The starting design is a 122-residue nanobody set against an HPt domain-containing protein from Saprospiraceae.

Target sequence: MEPSIDLTYIRRMAYMDDLLMVELLQNWVFDVNERIIFMEQAIQNNKSHHFFKIIHEIKTSFLIIGSGHGLKYCEFLMLNLSNGETLTHQDILKLKDIYTEIVQTIAIQKLNLKLI

Starting nanobody sequence: QVQLQESGGGLVQAGGSLRLSCAASGTTSSNSIMGWYRQAPGKEREFVATILPFGVTDYADSVKGRFTISRDNAKNTVYLQMNSLKPEDTAVYYCAVRVRDRRTTGTLYSYWGQGTQVTVSS

Folding the sequences together gives this model.
């Protein structure tokens, strides 16, 4: 299986320090969780003017974690928005699936949770 | 300030079950990483289980398949269902939560409960 993420960028940000690495990964987990919640609220409340910015922020998060799958999906959504389409609940479910697979990969590598 | 209150510990025979609960106040459980740790006499505290946003879970190898962590966000409570208990599971079990300060810094904080004793007799 090809890796679903590439941690090269985060390791550089952490100066190869394992403790800082865990803190950055935990912050990544919280950041994307919050962005997905904001997206859910924007769809539920018909605040479509927020959609492009929220997806762009999530795309940046996928760049940071090295998720090609997440990056491509966000680019697809942004292209659709630029063409006048909207975001749907199914789009949120797909983003959640990509997010949870990444978080599970982080947990399997035992970087995220051993430092509580 | 976050406070954690554990309950559900006690004495049980080997092969039995217990359900630990940890009620959190001062935070929203859906925006936190929560977990269980344990410490047996004379040993270092060890990781047992964790639950992350959207219900992603992870377990120590020694408890995988026997223990289940879950969360009820409406009650701001995390649970540890412990089945097929062994004498080796005897320990003080601690609830922990990792949260982020909503300020711009991304500072992370950990809070710990007081612990609850689990004793598994042969």
């Amino acid at each position: 299986m090809e890796p679903s993420i590439d941690l090269t960028y985060i390791r550089r940000m952490a100066y190869m320090d394992d403790l800082l690495m865990v803190e950055l990964l935990q912050n990544w987990v919280f950041d994307v969780n919050e962005r997905i919640i904001f997206m859910e609220q924007a769809i539920q409340n018909n605040k479509s003017h927020h959609f492009f910015k929220i997806i762009h922020e999530i795309k940046t998060s996928f760049l940071i974690i090295g998720s090609g799958h997440g990056l491509k999906y966000c680019e697809f959504l942004m292209l659709n928005l630029s063409n006048g389409e909207t975001l749907t609940h199914q789009d949120i479910l797909k983003l959640k699936d990509i997010y949870t697979e990444i978080v599970q990969t982080i947990a399997i590598q035992k970087l995220n949770l051993k430092l509580i | 300030q976050v406070q954690l209150q554990e309950s559900g510990g006690g004495l049980v025979q080997a092969g039995g079950s217990l359900r630990l609960s940890c009620a959190a106040s001062g935070t929203t459980s859906s925006n936190s990483i929560m977990g269980w740790y344990r410490q047996a006499p004379g040993k270092e505290r060890e990781f047992v289980a964790t639950i992350l946003p959207f219900g992603v879970t992870d377990y120590a190898d020694s408890v995988k398949g026997r223990f289940t962590i879950s969360r009820d966000n409406a009650k701001n409570t995390v649970y540890l269902q412990m089945n097929s208990l062994k004498p080796e599971d005897t320990a003080v079990y601690y609830c922990a939560v990792r949260v982020r300060d909503r300020r711009t810094t991304g500072t992370l904080y950990s809070y710990w409960g007081q612990g609850t004793q689990v004793t598994v007799s042969s």

Residues are numbered sequentially along each chain, not by an antibody scheme. The nanobody lies across a mostly helical surface. Its CDR1 and CDR3 meet the target's stretch from E23 to E34, its CDR2 reaches the helix running through the target's K96 to A107, and its framework touches the target's C-terminal tail. All structures and binding outcomes here are predicted by computer rather than measured. Each mutant is built on the current lead, at first the starting design, and compared with it.

What happens when the binder takes N31Y and L108Y together? N31 in CDR1 hydrogen-bonds to the target's N33, and L108 in CDR3 rests on the target's E23, Q26 and F30. The pair is predicted to be very harmful. The mutant finds no reliable placement on the target. A bulky tyrosine may not fit at one site or both, but the substitutions cannot be judged separately.

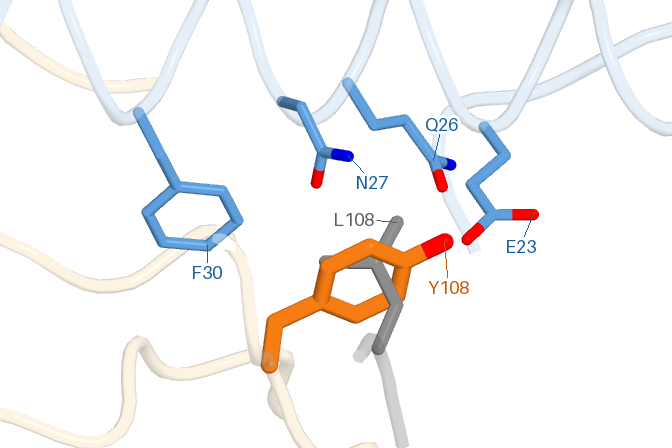
L108Y beside target E23, Q26, N27 and F30, with the old side chain gray, the new one orange and target residues blue. The close-ups each come from a single predicted structure, whose polar contacts are dashed; the text counts only contacts that most of the models share.

How does I33K fare? The binder's I33, in CDR1, lies against the target's Q26 and F30. Predicted affinity is lower. The lysine keeps F30 and hydrogen-bonds to the backbone of the target's tail, but leaves Q26, and the binder's R100 and G106 lose contacts with the target's F30 and N27. A compact hydrophobic side chain probably seats this region better than a long, charged one.

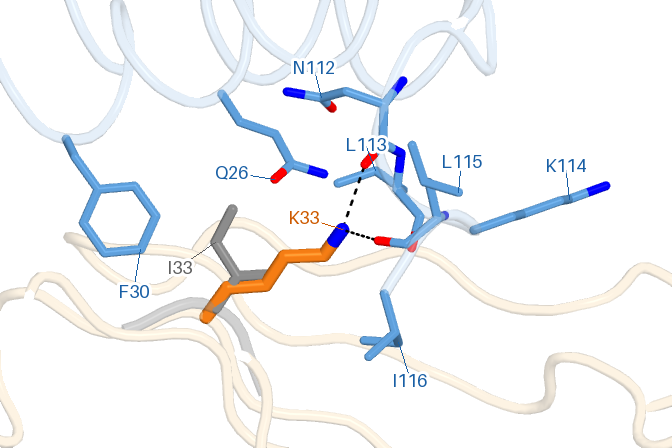
I33K with target Q26, F30 and N112 through I116.

What about P53N with R100N? P53 in CDR2 packs against the target's V29 and N33. R100 in CDR3 hydrogen-bonds to the target's N27, leans on F30 and forms salt bridges with D31 and E34. The modelled interaction gets weaker. The binder's N53 only grazes the target, and N100 retains just the F30 contact. Losing the salt bridges is a plausible cost, though either substitution could contribute.

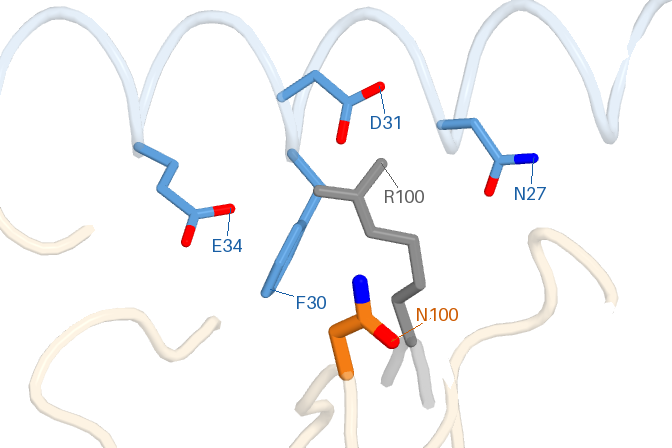
R100N with target N27, F30, D31 and E34.

What does R98K do in CDR3? The binder's R98 hydrogen-bonds to the target's Q26 and touches I116. This substitution is predicted to impair binding. Lysine still bonds to Q26 and packs against it, but gives up I116. Since the charge is unchanged, arginine's reach and broad guanidinium group seem to matter.

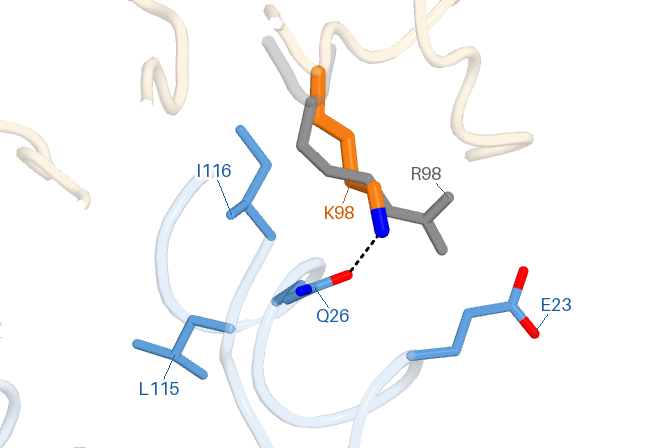
R98K with target E23, Q26, L115 and I116.

What follows from D58N in CDR2? The binder's D58 sits against the target's A107. The change is predicted to be helpful, and this mutant becomes the current lead. Asparagine keeps that contact and adds a hydrogen bond to the A107 backbone, although the binder's F47 and L52 lose touch with the target's K114 and L113. The likely advantage is that an amide can donate a hydrogen bond to a backbone carbonyl, which a charged aspartate cannot.

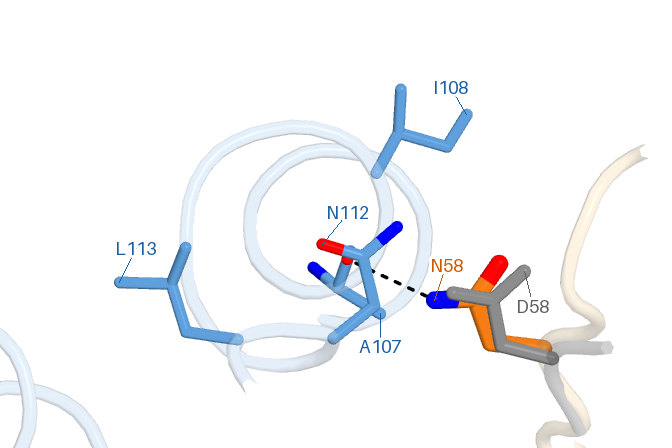
D58N with target A107, I108, N112 and L113.

How does the new lead respond to R98N? Here the binder's R98 both bonds to and packs against the target's Q26. Predicted affinity is much lower. Asparagine hydrogen-bonds to the target's Q26 and the L115 backbone, but no longer packs on Q26. Hydrogen bonds alone apparently cannot replace arginine's long, charged side chain.

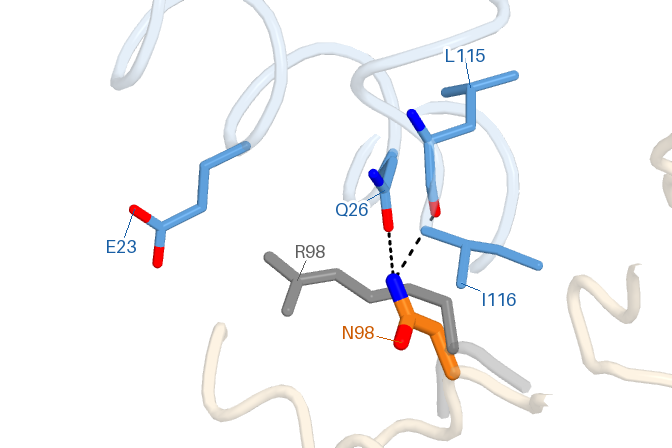
R98N with target E23, Q26, L115 and I116.

What comes of combining S30R and L52F? S30 in CDR1 only brushes the target's N33, while L52 in CDR2 contacts the target's V103. The modelled interaction gets stronger, and both substitutions join D58N in the current lead. The binder's R30 makes a backbone hydrogen bond to the target's N33, and F52 spreads across the target's V103, A107 and L113. An aromatic ring may cover this hydrophobic patch more fully, but this mutant alone cannot apportion the credit.

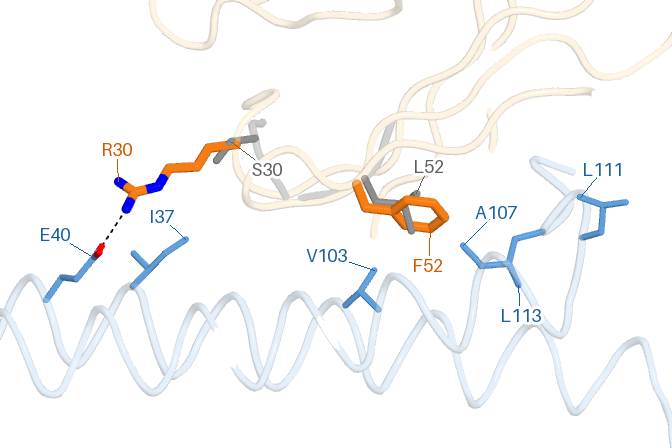
L52F and S30R with target I37, E40, V103, A107, L111 and L113.

What is the effect of R100F? The binder's R100 lies along the target's F30 and D31, bonds to N27 and pairs with the charges of D31 and E34. The substitution is predicted to impair binding severely. Phenylalanine keeps only the F30 contact, as asparagine did. This acidic, polar patch appears to need a positive hydrogen-bond donor, and a ring offers neither charge nor donor.

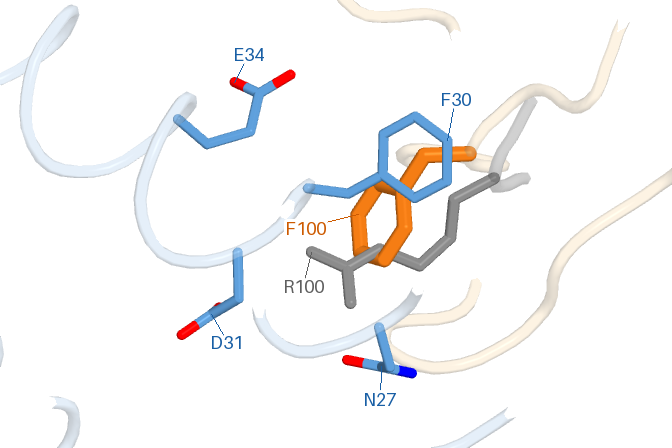
R100F with target N27, F30, D31 and E34.

How does S32P play out in CDR1? The binder's S32 makes only glancing contact with the target's F30. Proline here is predicted to be harmful. It touches F30 just as lightly, but the binder's neighboring N31 loses a hydrogen bond to the target's E34, while its P53 gains contact with the target's Y99. Proline restricts the backbone and may reshape the loop.

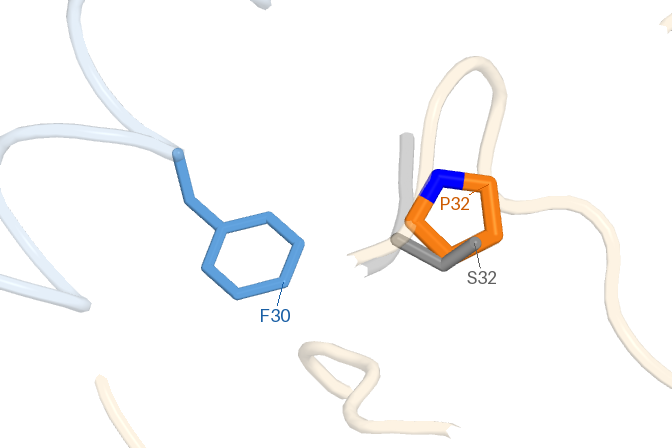
S32P with target F30.

And P53H? The binder's P53 rests on the target's V29 and N33. Predicted affinity is lower. Histidine keeps both contacts and adds the target's F30, yet the backbone hydrogen bonds from the binder's R30 to target N33 and from its G106 to target N27 disappear. The larger ring may nudge the other loops out of place.

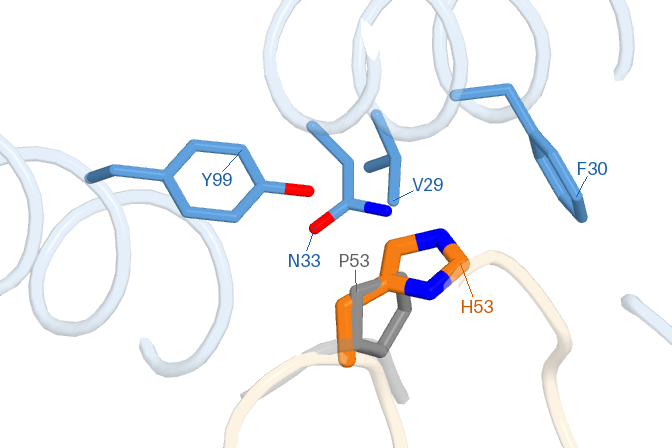
P53H with target V29, F30, N33 and Y99.

What does F54L bring to CDR2? The binder's F54 contacts the target's I36, K96, Y99 and T100. The substitution is predicted to improve binding, so it is carried into the current lead. Leucine holds on to K96, Y99 and T100 and lets go of I36. The contacts do not explain the gain, though a smaller hydrophobic side chain may settle more easily here.

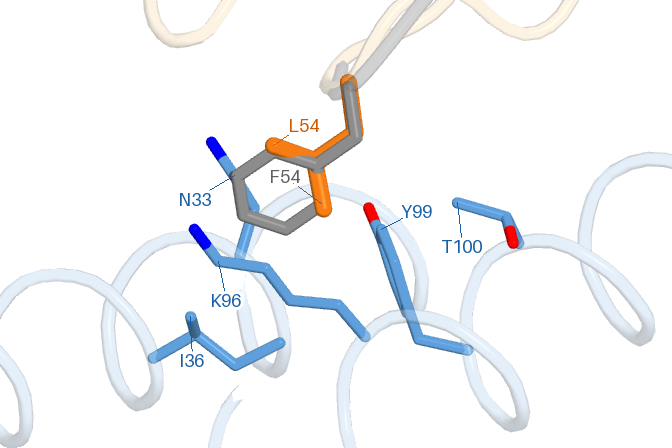
F54L with target N33, I36, K96, Y99 and T100.

What if M34W and T57A are made together? M34 in CDR1 has no lasting contact with the target, and T57 in CDR2 just skims the target's Q104. The pair is predicted to be harmless but no real help, and the lead stands. The binder's W34 scarcely reaches the target's I116, and A57 makes no steady contact. Both positions seem peripheral, although opposing effects could cancel.

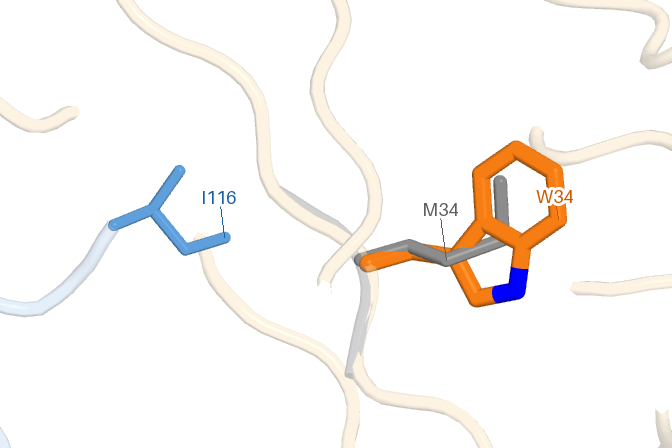
M34W with target I116.

How does I33D fare alongside L108Y? The binder's I33 and L108 both press on the target's Q26 and F30, and L108 also meets E23 and N27. The modelled interaction gets far weaker, with no dependable bound arrangement. Aspartate would put a charge against the target's F30, and tyrosine may crowd the helix. Both mutants containing L108Y lose their placement, which casts suspicion on it, but it is never tested alone.

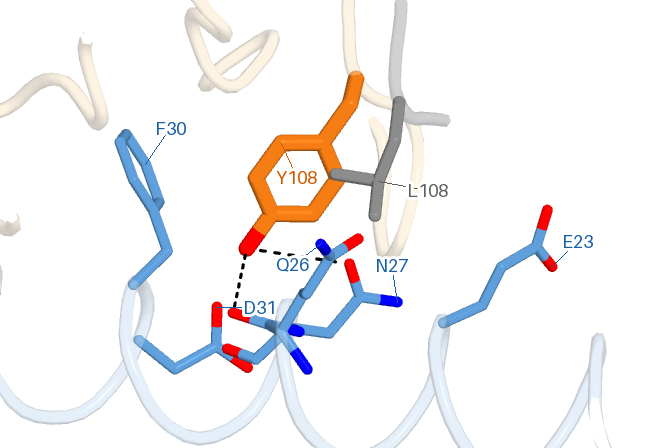
L108Y with target E23, Q26, N27, F30 and D31.

What happens with R98G? In the current lead, the binder's R98 forms a salt bridge with the target's E23 as well as bonding to and packing against Q26. Removing the side chain is predicted to be harmful. Glycine loses all of this and is left barely in reach of the target's F30. As with lysine and asparagine, arginine's combination of length, charge and bonding is probably missed. The contacts leave unclear why glycine costs less than asparagine.

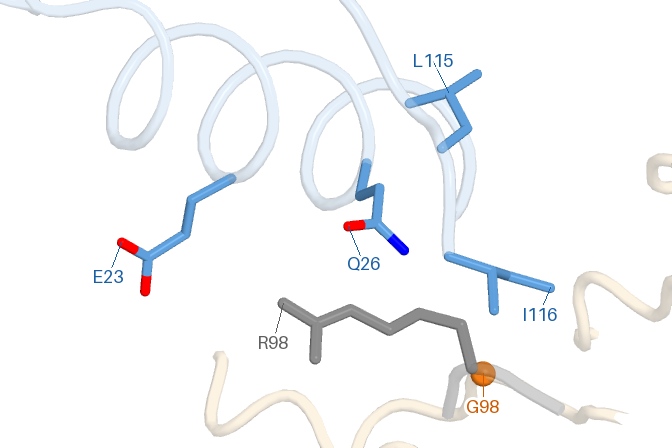
R98G with target E23, Q26, L115 and I116.

What does the reversal R30S do? The binder's R30 now packs against the target's I37 and forms a salt bridge with E40, besides its backbone bond to N33. Predicted affinity is about the same, and the lead keeps R30. Serine gives up these interactions and only brushes the target's N33. The salt bridge may be too exposed to add much, which suggests that L52F supplied most of the pair's earlier gain.

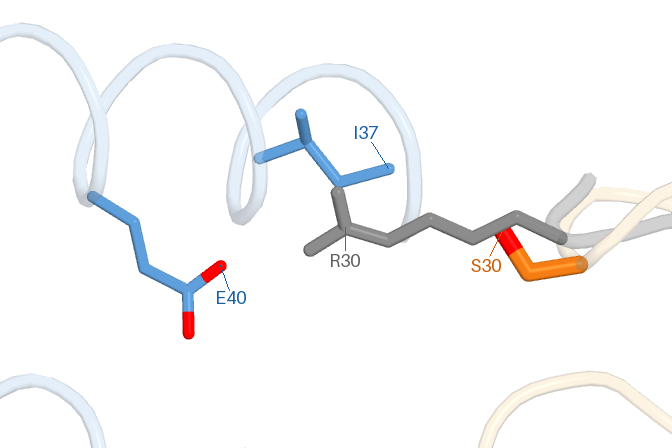
R30S with target I37 and E40.

What about A96K, at the base of CDR3? The binder's A96 makes no consistent contact with the target. The modelled interaction is essentially unchanged, and the substitution is not kept. Lysine lightly touches the target's I116, while the binder's W112 loses that residue and its N58 loses a hydrogen bond to the target's N112. These contacts near the tail may count for little.

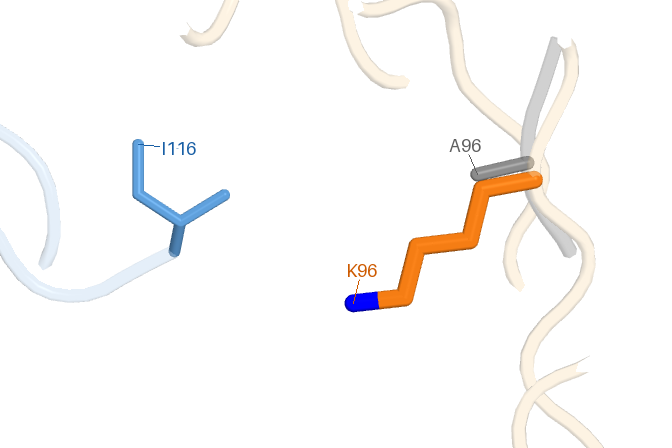
A96K with target I116.

The best design overall carries S30R, L52F, F54L and D58N. It is predicted to bind far better than the starting design, and its interface is modelled with confidence.

Final nanobody sequence: QVQLQESGGGLVQAGGSLRLSCAASGTTSRNSIMGWYRQAPGKEREFVATIFPLGVTNYADSVKGRFTISRDNAKNTVYLQMNSLKPEDTAVYYCAVRVRDRRTTGTLYSYWGQGTQVTVSS

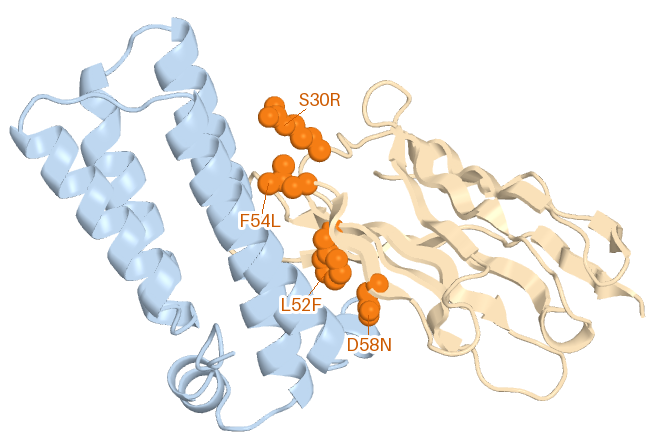
The whole final complex, with the target pale blue, the binder pale orange and the side chains that differ from the start as orange spheres.

The predictions favor a binder that meets the target's E23-to-E34 stretch with arginines: R98 for the target's E23 and Q26, and R100 for its N27, D31 and E34. The binder's R102 also pairs with E34, though it is never varied. Around the target's F30 and V29, they favor keeping the binder's compact, nonpolar I33, L108 and P53, with the evidence for L108 coming only from paired substitutions.

Along the other helix, the predictions favor hydrophobic side chains sized to their sites: leucine at binder position 54 against the target's K96, Y99 and T100, and probably phenylalanine at 52 over the target's V103 and A107. Binder position 58 does better with a neutral amide that can bond to the target's backbone. Binder positions 30, 34, 57 and 96 appear tolerant of the changes tried. The things to avoid are replacing R98 or R100, even with lysine at 98, and introducing a charge at binder position 33, proline at 32, histidine at 53 or, more tentatively, tyrosine at 108.